The target was a tetratricopeptide repeat protein from Cytophagales, possibly a single domain of it: MSNLSRIDLLKQFVKDEPDNPFNLYALALEYQNTDVGQAVRYFDQLLAQHPEYLPTYFHAAALQAELEAIEKAQVIYKAGIELATAQNDQHSLRELKNAYQNFLFENDLED

The starting binder was a nanobody, numbered sequentially along its chain: EVQLVESGGGLVQAGGSLRLSCAASGRTSSIKFMGWFRQAPGKERTFVARINVALGLTYYADSVKGRFTISRDNAKNTVYLQMNSLKPEDTAIYYCAATRSLPGVNEYDYWGQGTQVTVSS

Structure prediction before any mutation:
């Protein structure tokens, strides 16, 4: 029996629990430094399948900004702020607002 | 208010294709998701597909993945459902739905009147 990589284990978890957003989120995080295309794909799947899963927004927006997908990054940041507000999650709201402000500054944008 | 009007339903043979349209009118600028649901005779209404209006991201029920495609006309408030490889099990009234809130999947704010799709063998 071969050793499974962390990615292989997470893919199995996704198969076993397809409605659990954490496994998709963990996969996206594993890929973001090694296979950016796969990371984007899993973050997009999270946004499509689990739009209420708040942890997605910070990382997905940041990755899109890094890839110079500025309009997409801005949409994701704003959606995350709206979601954090609706969930009354003050910690996440503060993090997202700070990241969004830095994003606007770094890209010479106004909101 | 938002009004949703479906069109494109009809009778089609198994294996065939059909394209549904849903035109949204009224105060549509705040709509965040649009989607399709269907109700077979004697059954509960079930989710088919949805699209995130701002991001263009799509999500599908397992029973239609690979056969159905939801899309949105970027110039207007119209959503389409391209249905390929149709099966008799796809026979249902198809409803367009829209929401201004983040889904809890089961709470769409606006619904169309529905359009009948019948797939014969």
């Amino acid at each position: 029996m071969s050793n499974l990589s962390r990615i292989d284990l997470l893919k199995q978890f996704v198969k076993d629990e397809p409605d659990n957003p954490f496994n998709l989120y963990a996969l996206a995080l594993e890929y973001q430094n090694t296979d950016v295309g796969q990371a984007v794909r899993y973050f997009d799947q999270l946004l499509a399948q689990h739009p209420e899963y708040l942890p997605t927004y910070f990382h997905a927006a940041a990755l899109q900004a890094e890839l110079e997908a500025i309009e997409k990054a801005q949409v994701i940041y704003k959606a995350g702020i709206e979601l954090a507000t609706a969930q009354n999650d003050q910690h996440s709201l503060r993090e997202l607002k700070n990241a969004y402000q830095n994003f606007l500054f770094e890209n010479d944008l106004e909101d | 208010e938002v009004q949703l009007v479906e069109s494109g339903g009809g009778l089609v043979q198994a294996g065939g294709s059909l394209r549904l349209s849903c035109a949204a009118s009224g105060r549509t600028s705040s709509i965040k998701f649009m989607g399709w649901f269907r109700q077979a005779p004697g059954k509960e209404r079930t989710f088919v597909a949805r699209i995130n209006v701002a991001l263009g991201l799509t999500y599908y029920a397992d029973s239609v993945k690979g056969r159905f495609t939801i899309s949105r006309d970027n110039a207007k408030n119209t959503v389409y459902l391209q249905m390929n490889s149709l099966k008799p099990e796809d026979t249902a009234i198809y409803y367009c739905a829209a929401t201004r809130s983040l889904p809890g999947v089961n709470e769409y704010d606006y619904w169309g009147q529905g359009t009948q799709v019948t797939v014969s063998s």

Nothing was measured in the laboratory: all structures and effects on binding are a model's predictions.

## Trial 1: positions 55 and 59

L55->Y and Y59->L were made together in the binder's CDR2. L55 had rested against the target's helical residues V75 and I76, and Y59 against A48 and Q49. The variant was predicted to bind far worse than the starting design, the first template. No reliable pose emerged. A rigid, hydroxyl-bearing ring may have fitted poorly where leucine met two aliphatic side chains, but either replacement could have been responsible.

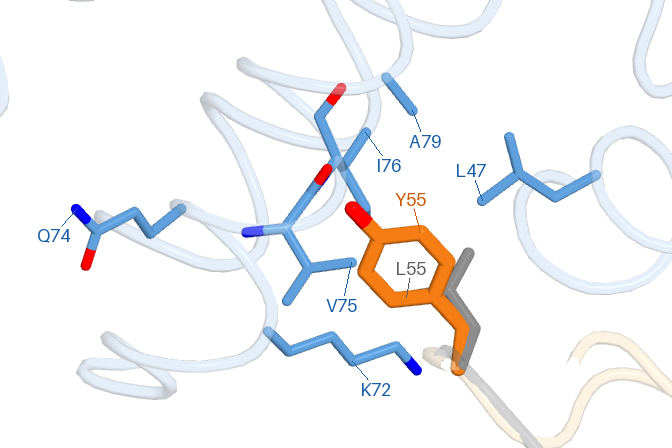
L55->Y overlaid on the template's pose near target K72, V75 and I76, with the old side chain gray, the new one orange and target residues blue. In every panel, a dashed line is a polar contact in that particular model; the discussion ignores those that don't recur across predictions.

## Trial 2: position 102

L102->R changed a CDR3 leucine that lay against the target's L83. This single replacement was predicted to destabilize the complex severely, and the binder could no longer be placed with confidence. Contact between leucines buries nonpolar surface, whereas arginine's charged tip needs water or a polar partner, so the new side chain probably suited this patch poorly.

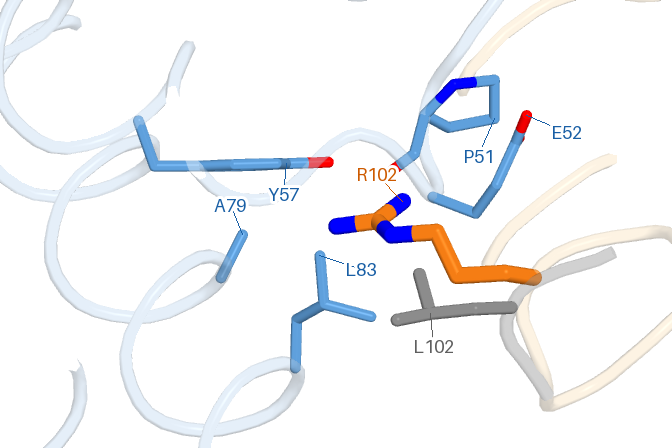
L102->R overlaid on the template's pose near target Y57, A79 and L83.

## Trial 3: positions 55, 57 and 102

L55->F, L57->R and L102->D replaced three binder leucines. On the target, L55 had touched V75 and I76, L57 had touched D44, L47 and A48, and L102 had met L83. The combination underperformed badly in silico and gave no dependable pose. Arginine might in principle have paired with D44, but placing two charges at largely nonpolar contacts plausibly cost more than such a pair could return.

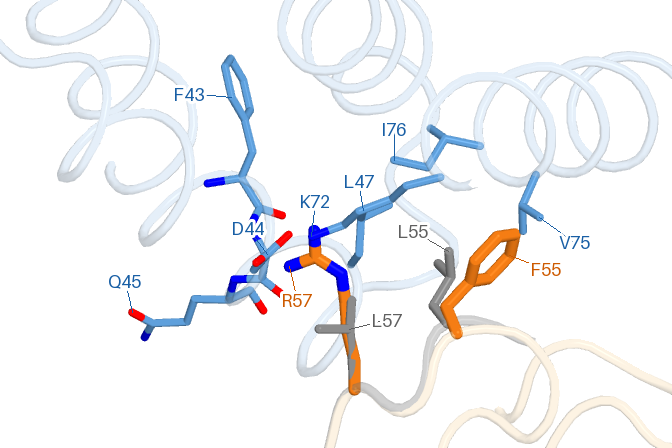
L55->F and L57->R overlaid on the template's pose near target D44, L47, V75 and I76.

## Trial 4: positions 33, 55 and 59

F33->G, L55->M and Y59->I came next. The CDR1 residue F33 had covered P51 in a target loop, while L55 had met V75 and I76, and Y59 had met A48 and Q49. Binding was predicted to be greatly impaired, and the pose was uncertain. Aromatic rings stack well on proline, and glycine offered nothing in place of that surface, a possible cause that this trial did not isolate.

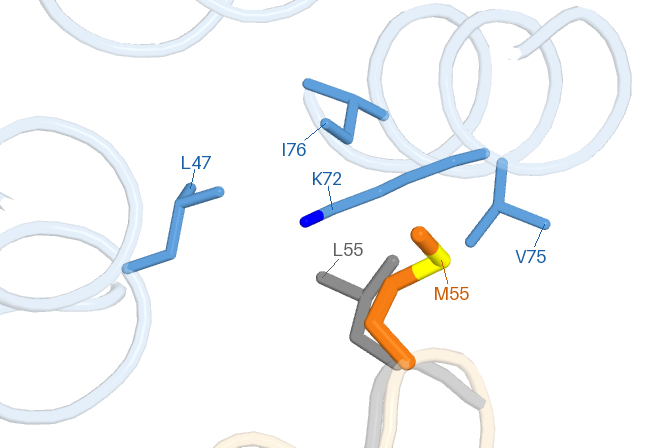
L55->M overlaid on the template's pose near target L47, K72, V75 and I76.

## Trial 5: positions 33 and 102

F33->W enlarged the binder's ring beside the target's P51, and L102->E put an acid in place of the leucine touching L83. The pair was predicted to bind much worse, with no credible placement on the target. Glutamate would have faced nonpolar surface near the target's acidic E82, and tryptophan may have been too large. Their effects could not be separated.

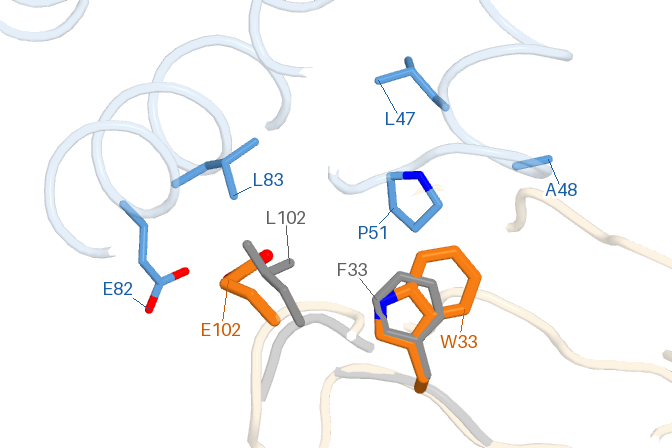
L102->E and F33->W overlaid on the template's pose near target P51, E82 and L83.

## Trial 6: positions 57 and 59

L57->N and Y59->E altered the CDR2 side chains that together spanned the target's D44, L47, A48 and Q49. They were predicted to destabilize the complex greatly. No trustworthy pose remained to inspect, but an amide and a carboxylate would probably have been poor covers for the hydrocarbon side chains of L47 and A48.

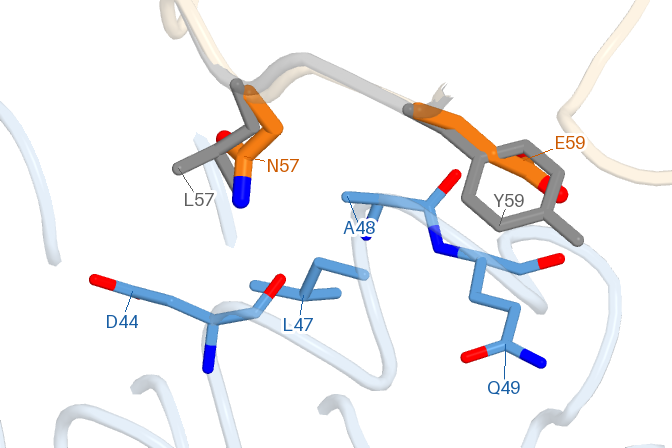
L57->N and Y59->E overlaid on the template's pose near target D44, L47, A48 and Q49.

## Trial 7: position 59

Y59->I was now tested alone, removing the binder's ring from the target's A48 and Q49. Predicted binding was essentially unchanged, and the starting design remained the template. Isoleucine kept both contacts, although the binder's R50 lost its hydrogen bond to the Q49 backbone. Nonpolar bulk apparently sufficed here, which suggested that the loss in trial 4 involved the accompanying replacements.

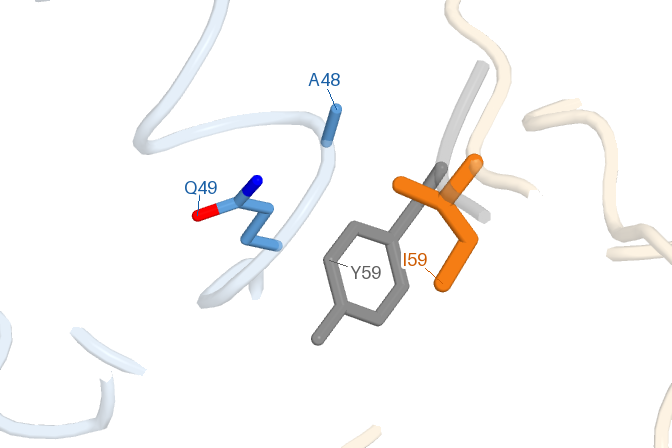
Y59->I beside target A48 and Q49.

## Trial 8: position 103

P103->T replaced a CDR3 proline that had leaned on the target's P51. The replacement was predicted to improve binding, and the variant became the template. Threonine only grazed the target's E52 and L83, so its own contacts did not explain the gain. Releasing proline's backbone constraint may have let the loop settle differently, and in the new template L102 reached A79 as well as L83.

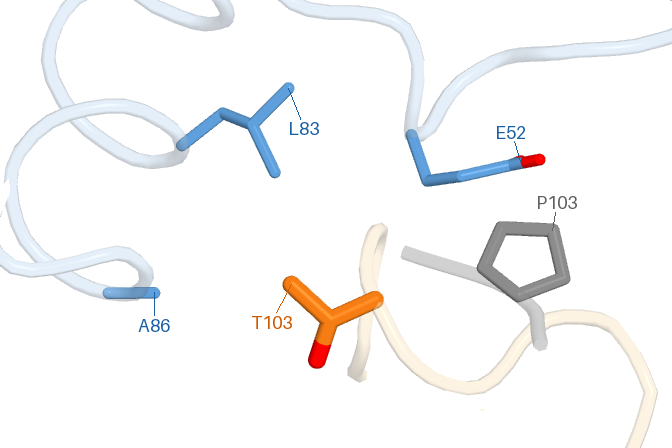
P103->T beside target E52, L83 and A86, with the old binder overlaid on the new pose.

## Trial 9: positions 55 and 103

L55->I moved the branch point of the binder side chain touching V75 and I76, while T103->M lengthened one that had only brushed the target's E52 and L83. Together they underperformed the template by a wide margin in silico, yielding no reliable pose. Both new residues were hydrophobic, so shape may have been the difficulty, though at which position remained unclear.

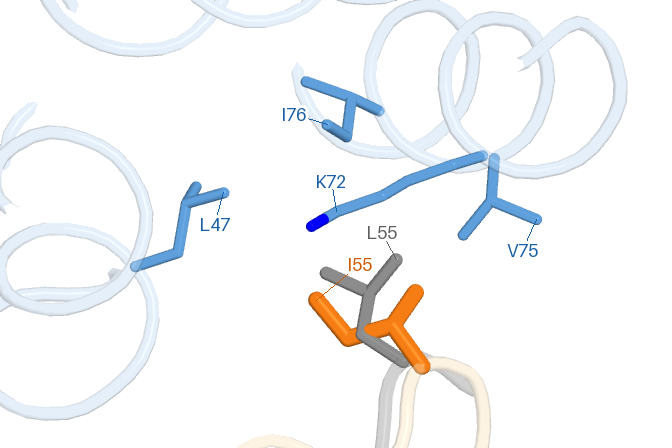
L55->I overlaid on the template's pose near target L47, K72, V75 and I76.

## Trial 10: positions 50, 58 and 102

R50->A, T58->R and L102->R were combined. The binder's R50 had hydrogen-bonded to the target backbone at A48 and Q49, T58 had lightly touched A48, and L102 had covered A79 and L83. The variant was predicted to bind far worse, and its placement was unresolved. Alanine could not supply arginine's hydrogen bonds, but L102->R had been damaging alone in trial 2 and might have been enough again.

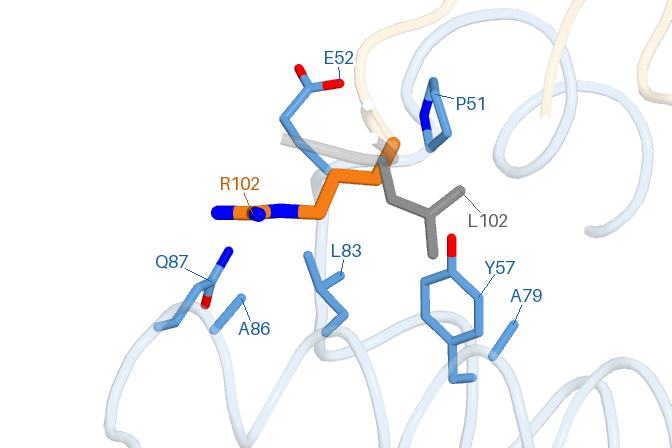
L102->R overlaid on the template's pose near target Y57, A79 and L83.

## Trial 11: positions 52, 54 and 105

N52->L and A54->D changed CDR2 residues in marginal contact with the target's L47 and V75, respectively, and V105->A shortened a CDR3 residue lying against P51. These replacements were predicted to stabilize the complex greatly, and all three entered the template. L52 now sat firmly against L47, D54 still only skimmed V75, and A105 made no persistent contact. The new pairing of leucines was the likeliest source of the gain, although it was not tested separately.

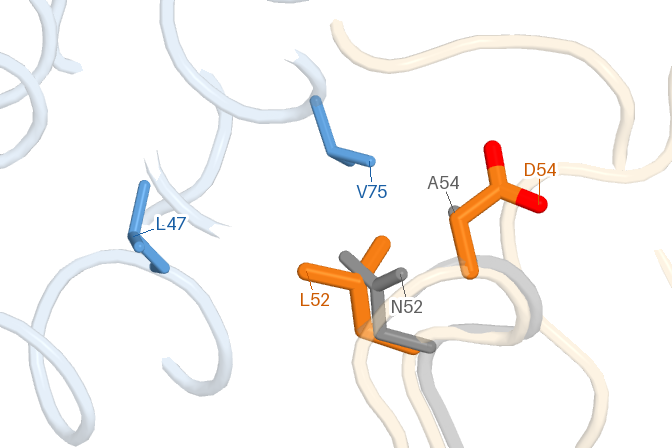
N52->L and A54->D beside target L47 and V75.

## Trial 12: positions 52 and 104

L52->W enlarged the binder residue resting on the target's L47, and G104->S added a side chain at a CDR3 position without stable target contact. The variant outperformed the template in silico and took its place. W52 kept L47 and extended to the target's Y57 and A79, while S104 remained unengaged. Elsewhere, the binder's D54 settled against V75, and its Y59 lost a hydrogen bond to Q49. The broad indole probably helped by covering more nonpolar surface, though serine may have influenced the loop.

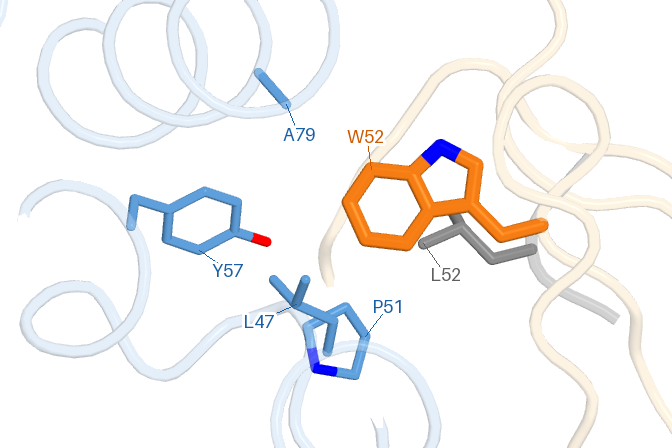
L52->W beside target L47, P51, Y57 and A79.

## Trial 13: positions 57, 58 and 59

L57->H, T58->I and Y59->S changed three consecutive CDR2 residues. On the target, L57 had lain against D44 and L47, T58 had grazed A48, and Y59 had covered A48 and Q49. The set was predicted to impair binding severely. H57 retained leucine's partners and added A48, I58 stayed peripheral, and S59 kept only faint contact. The binder also lost R50's hydrogen bond to the Q49 backbone and D54's close contact with V75. Serine was perhaps too small for a site where isoleucine had served, and histidine may have been too polar.

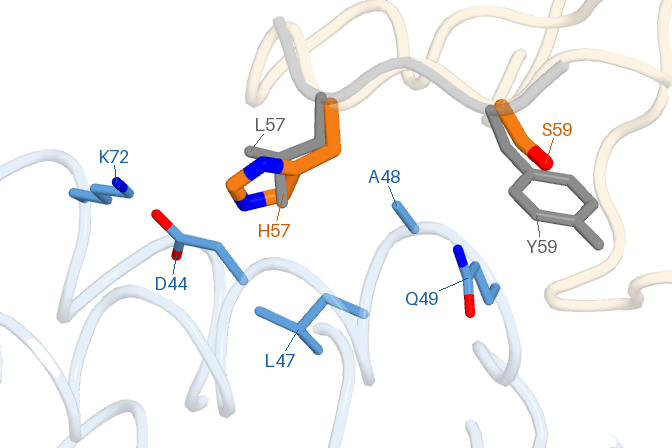
L57->H and Y59->S beside target D44, L47, A48, Q49 and K72.

## Trial 14: position 52

W52->N restored the binder's original asparagine where tryptophan had spanned the target's L47, Y57 and A79. The reversion was predicted to bind much worse. N52 held no lasting contact and D54 loosened from V75, although the binder's L57 regained A48. As the only replacement, it showed how much the template depended on position 52, most likely for a large hydrophobic surface.

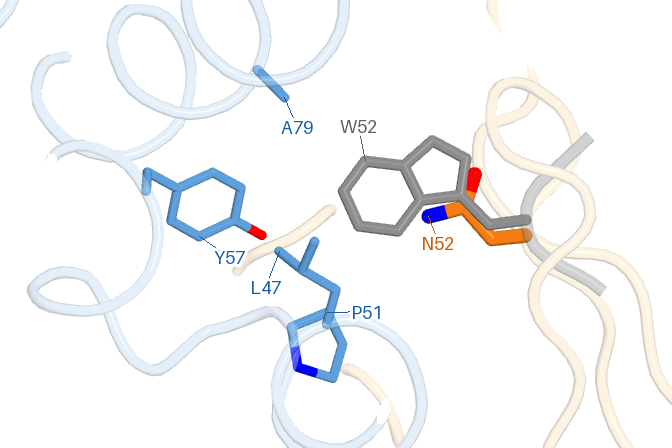
W52->N beside target L47, P51, Y57 and A79.

## Trial 15: position 102

L102->A trimmed the binder leucine covering the target's A79 and L83. The variant underperformed in silico. A102 touched E82 instead, the neighbouring T103 moved against L83 and A86, and the binder's Y59 lost contact with A48. The loop thus appeared to compensate only in part. The penalty was milder than arginine's on the starting template, suggesting that losing bulk here was easier to bear than adding a long, charged side chain.

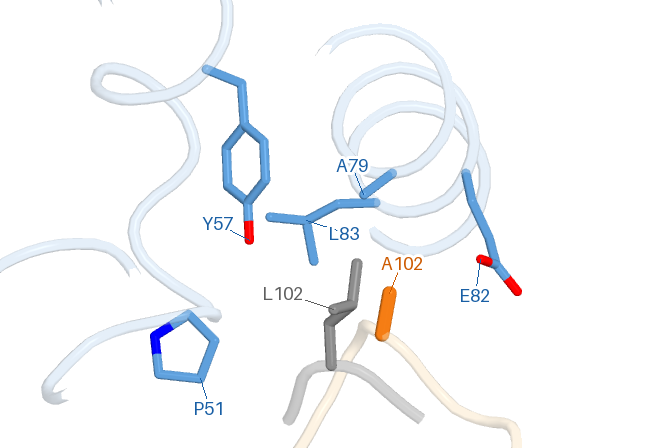
L102->A beside target A79, E82 and L83.

## Trial 16: positions 33, 55 and 57

F33->L removed the binder's ring from the target's P51. Alongside it, L55->Y replaced the leucine touching K72, V75 and I76, and L57->F the one touching D44 and L47. A large destabilization of the complex was predicted, with no dependable pose. Two new rings may have crowded CDR2 against the target's helices, but the loss of F33 could also have contributed.

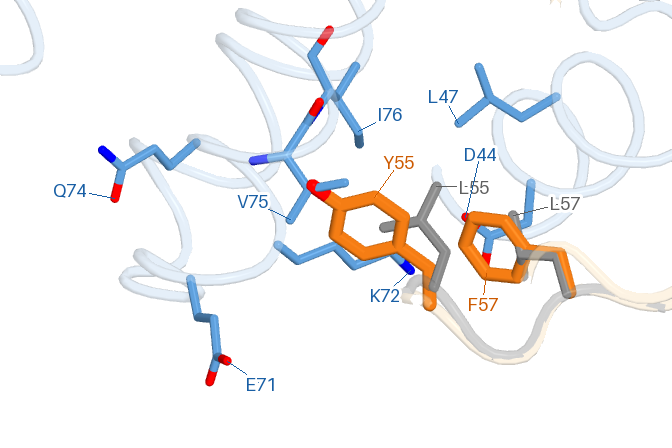
L55->Y and L57->F overlaid on the template's pose near target D44, L47, K72, V75 and I76.

## The final design

The best design overall was the template from trial 12: EVQLVESGGGLVQAGGSLRLSCAASGRTSSIKFMGWFRQAPGKERTFVARIWVDLGLTYYADSVKGRFTISRDNAKNTVYLQMNSLKPEDTAIYYCAATRSLTSANEYDYWGQGTQVTVSS

It differed from the start by N52->W, A54->D, P103->T, G104->S and V105->A. It was predicted to bind far better, and its interface was modelled with confidence.

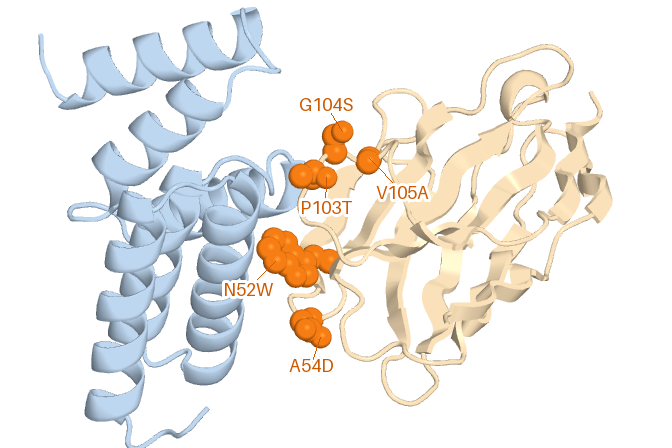
The final complex, with the target pale blue, the binder pale orange and side chains that differ from the start as orange spheres.

## What the target favored

The predictions favored hydrophobic coverage of the target's helices. The clearest preferences were for a large nonpolar side chain at binder position 52, with tryptophan spanning L47, Y57 and A79, and for leucine at 102 against A79 and L83. Position 59, over A48 and Q49, accepted tyrosine or isoleucine, and threonine was preferred to proline at 103.

The binder's F33 on P51, L55 on K72, V75 and I76, and L57 on D44 and L47 were best retained, although they were only ever replaced in combinations. Polar support came from its K32, in a salt bridge with E82, and R50, hydrogen-bonded to the backbone of A48 and Q49, neither of which was tested alone.

The predictions argued against asparagine at 52 and against charge or lost bulk at 102. More tentatively, they disfavored aromatic rings at 55 and polar side chains at 57 and 59.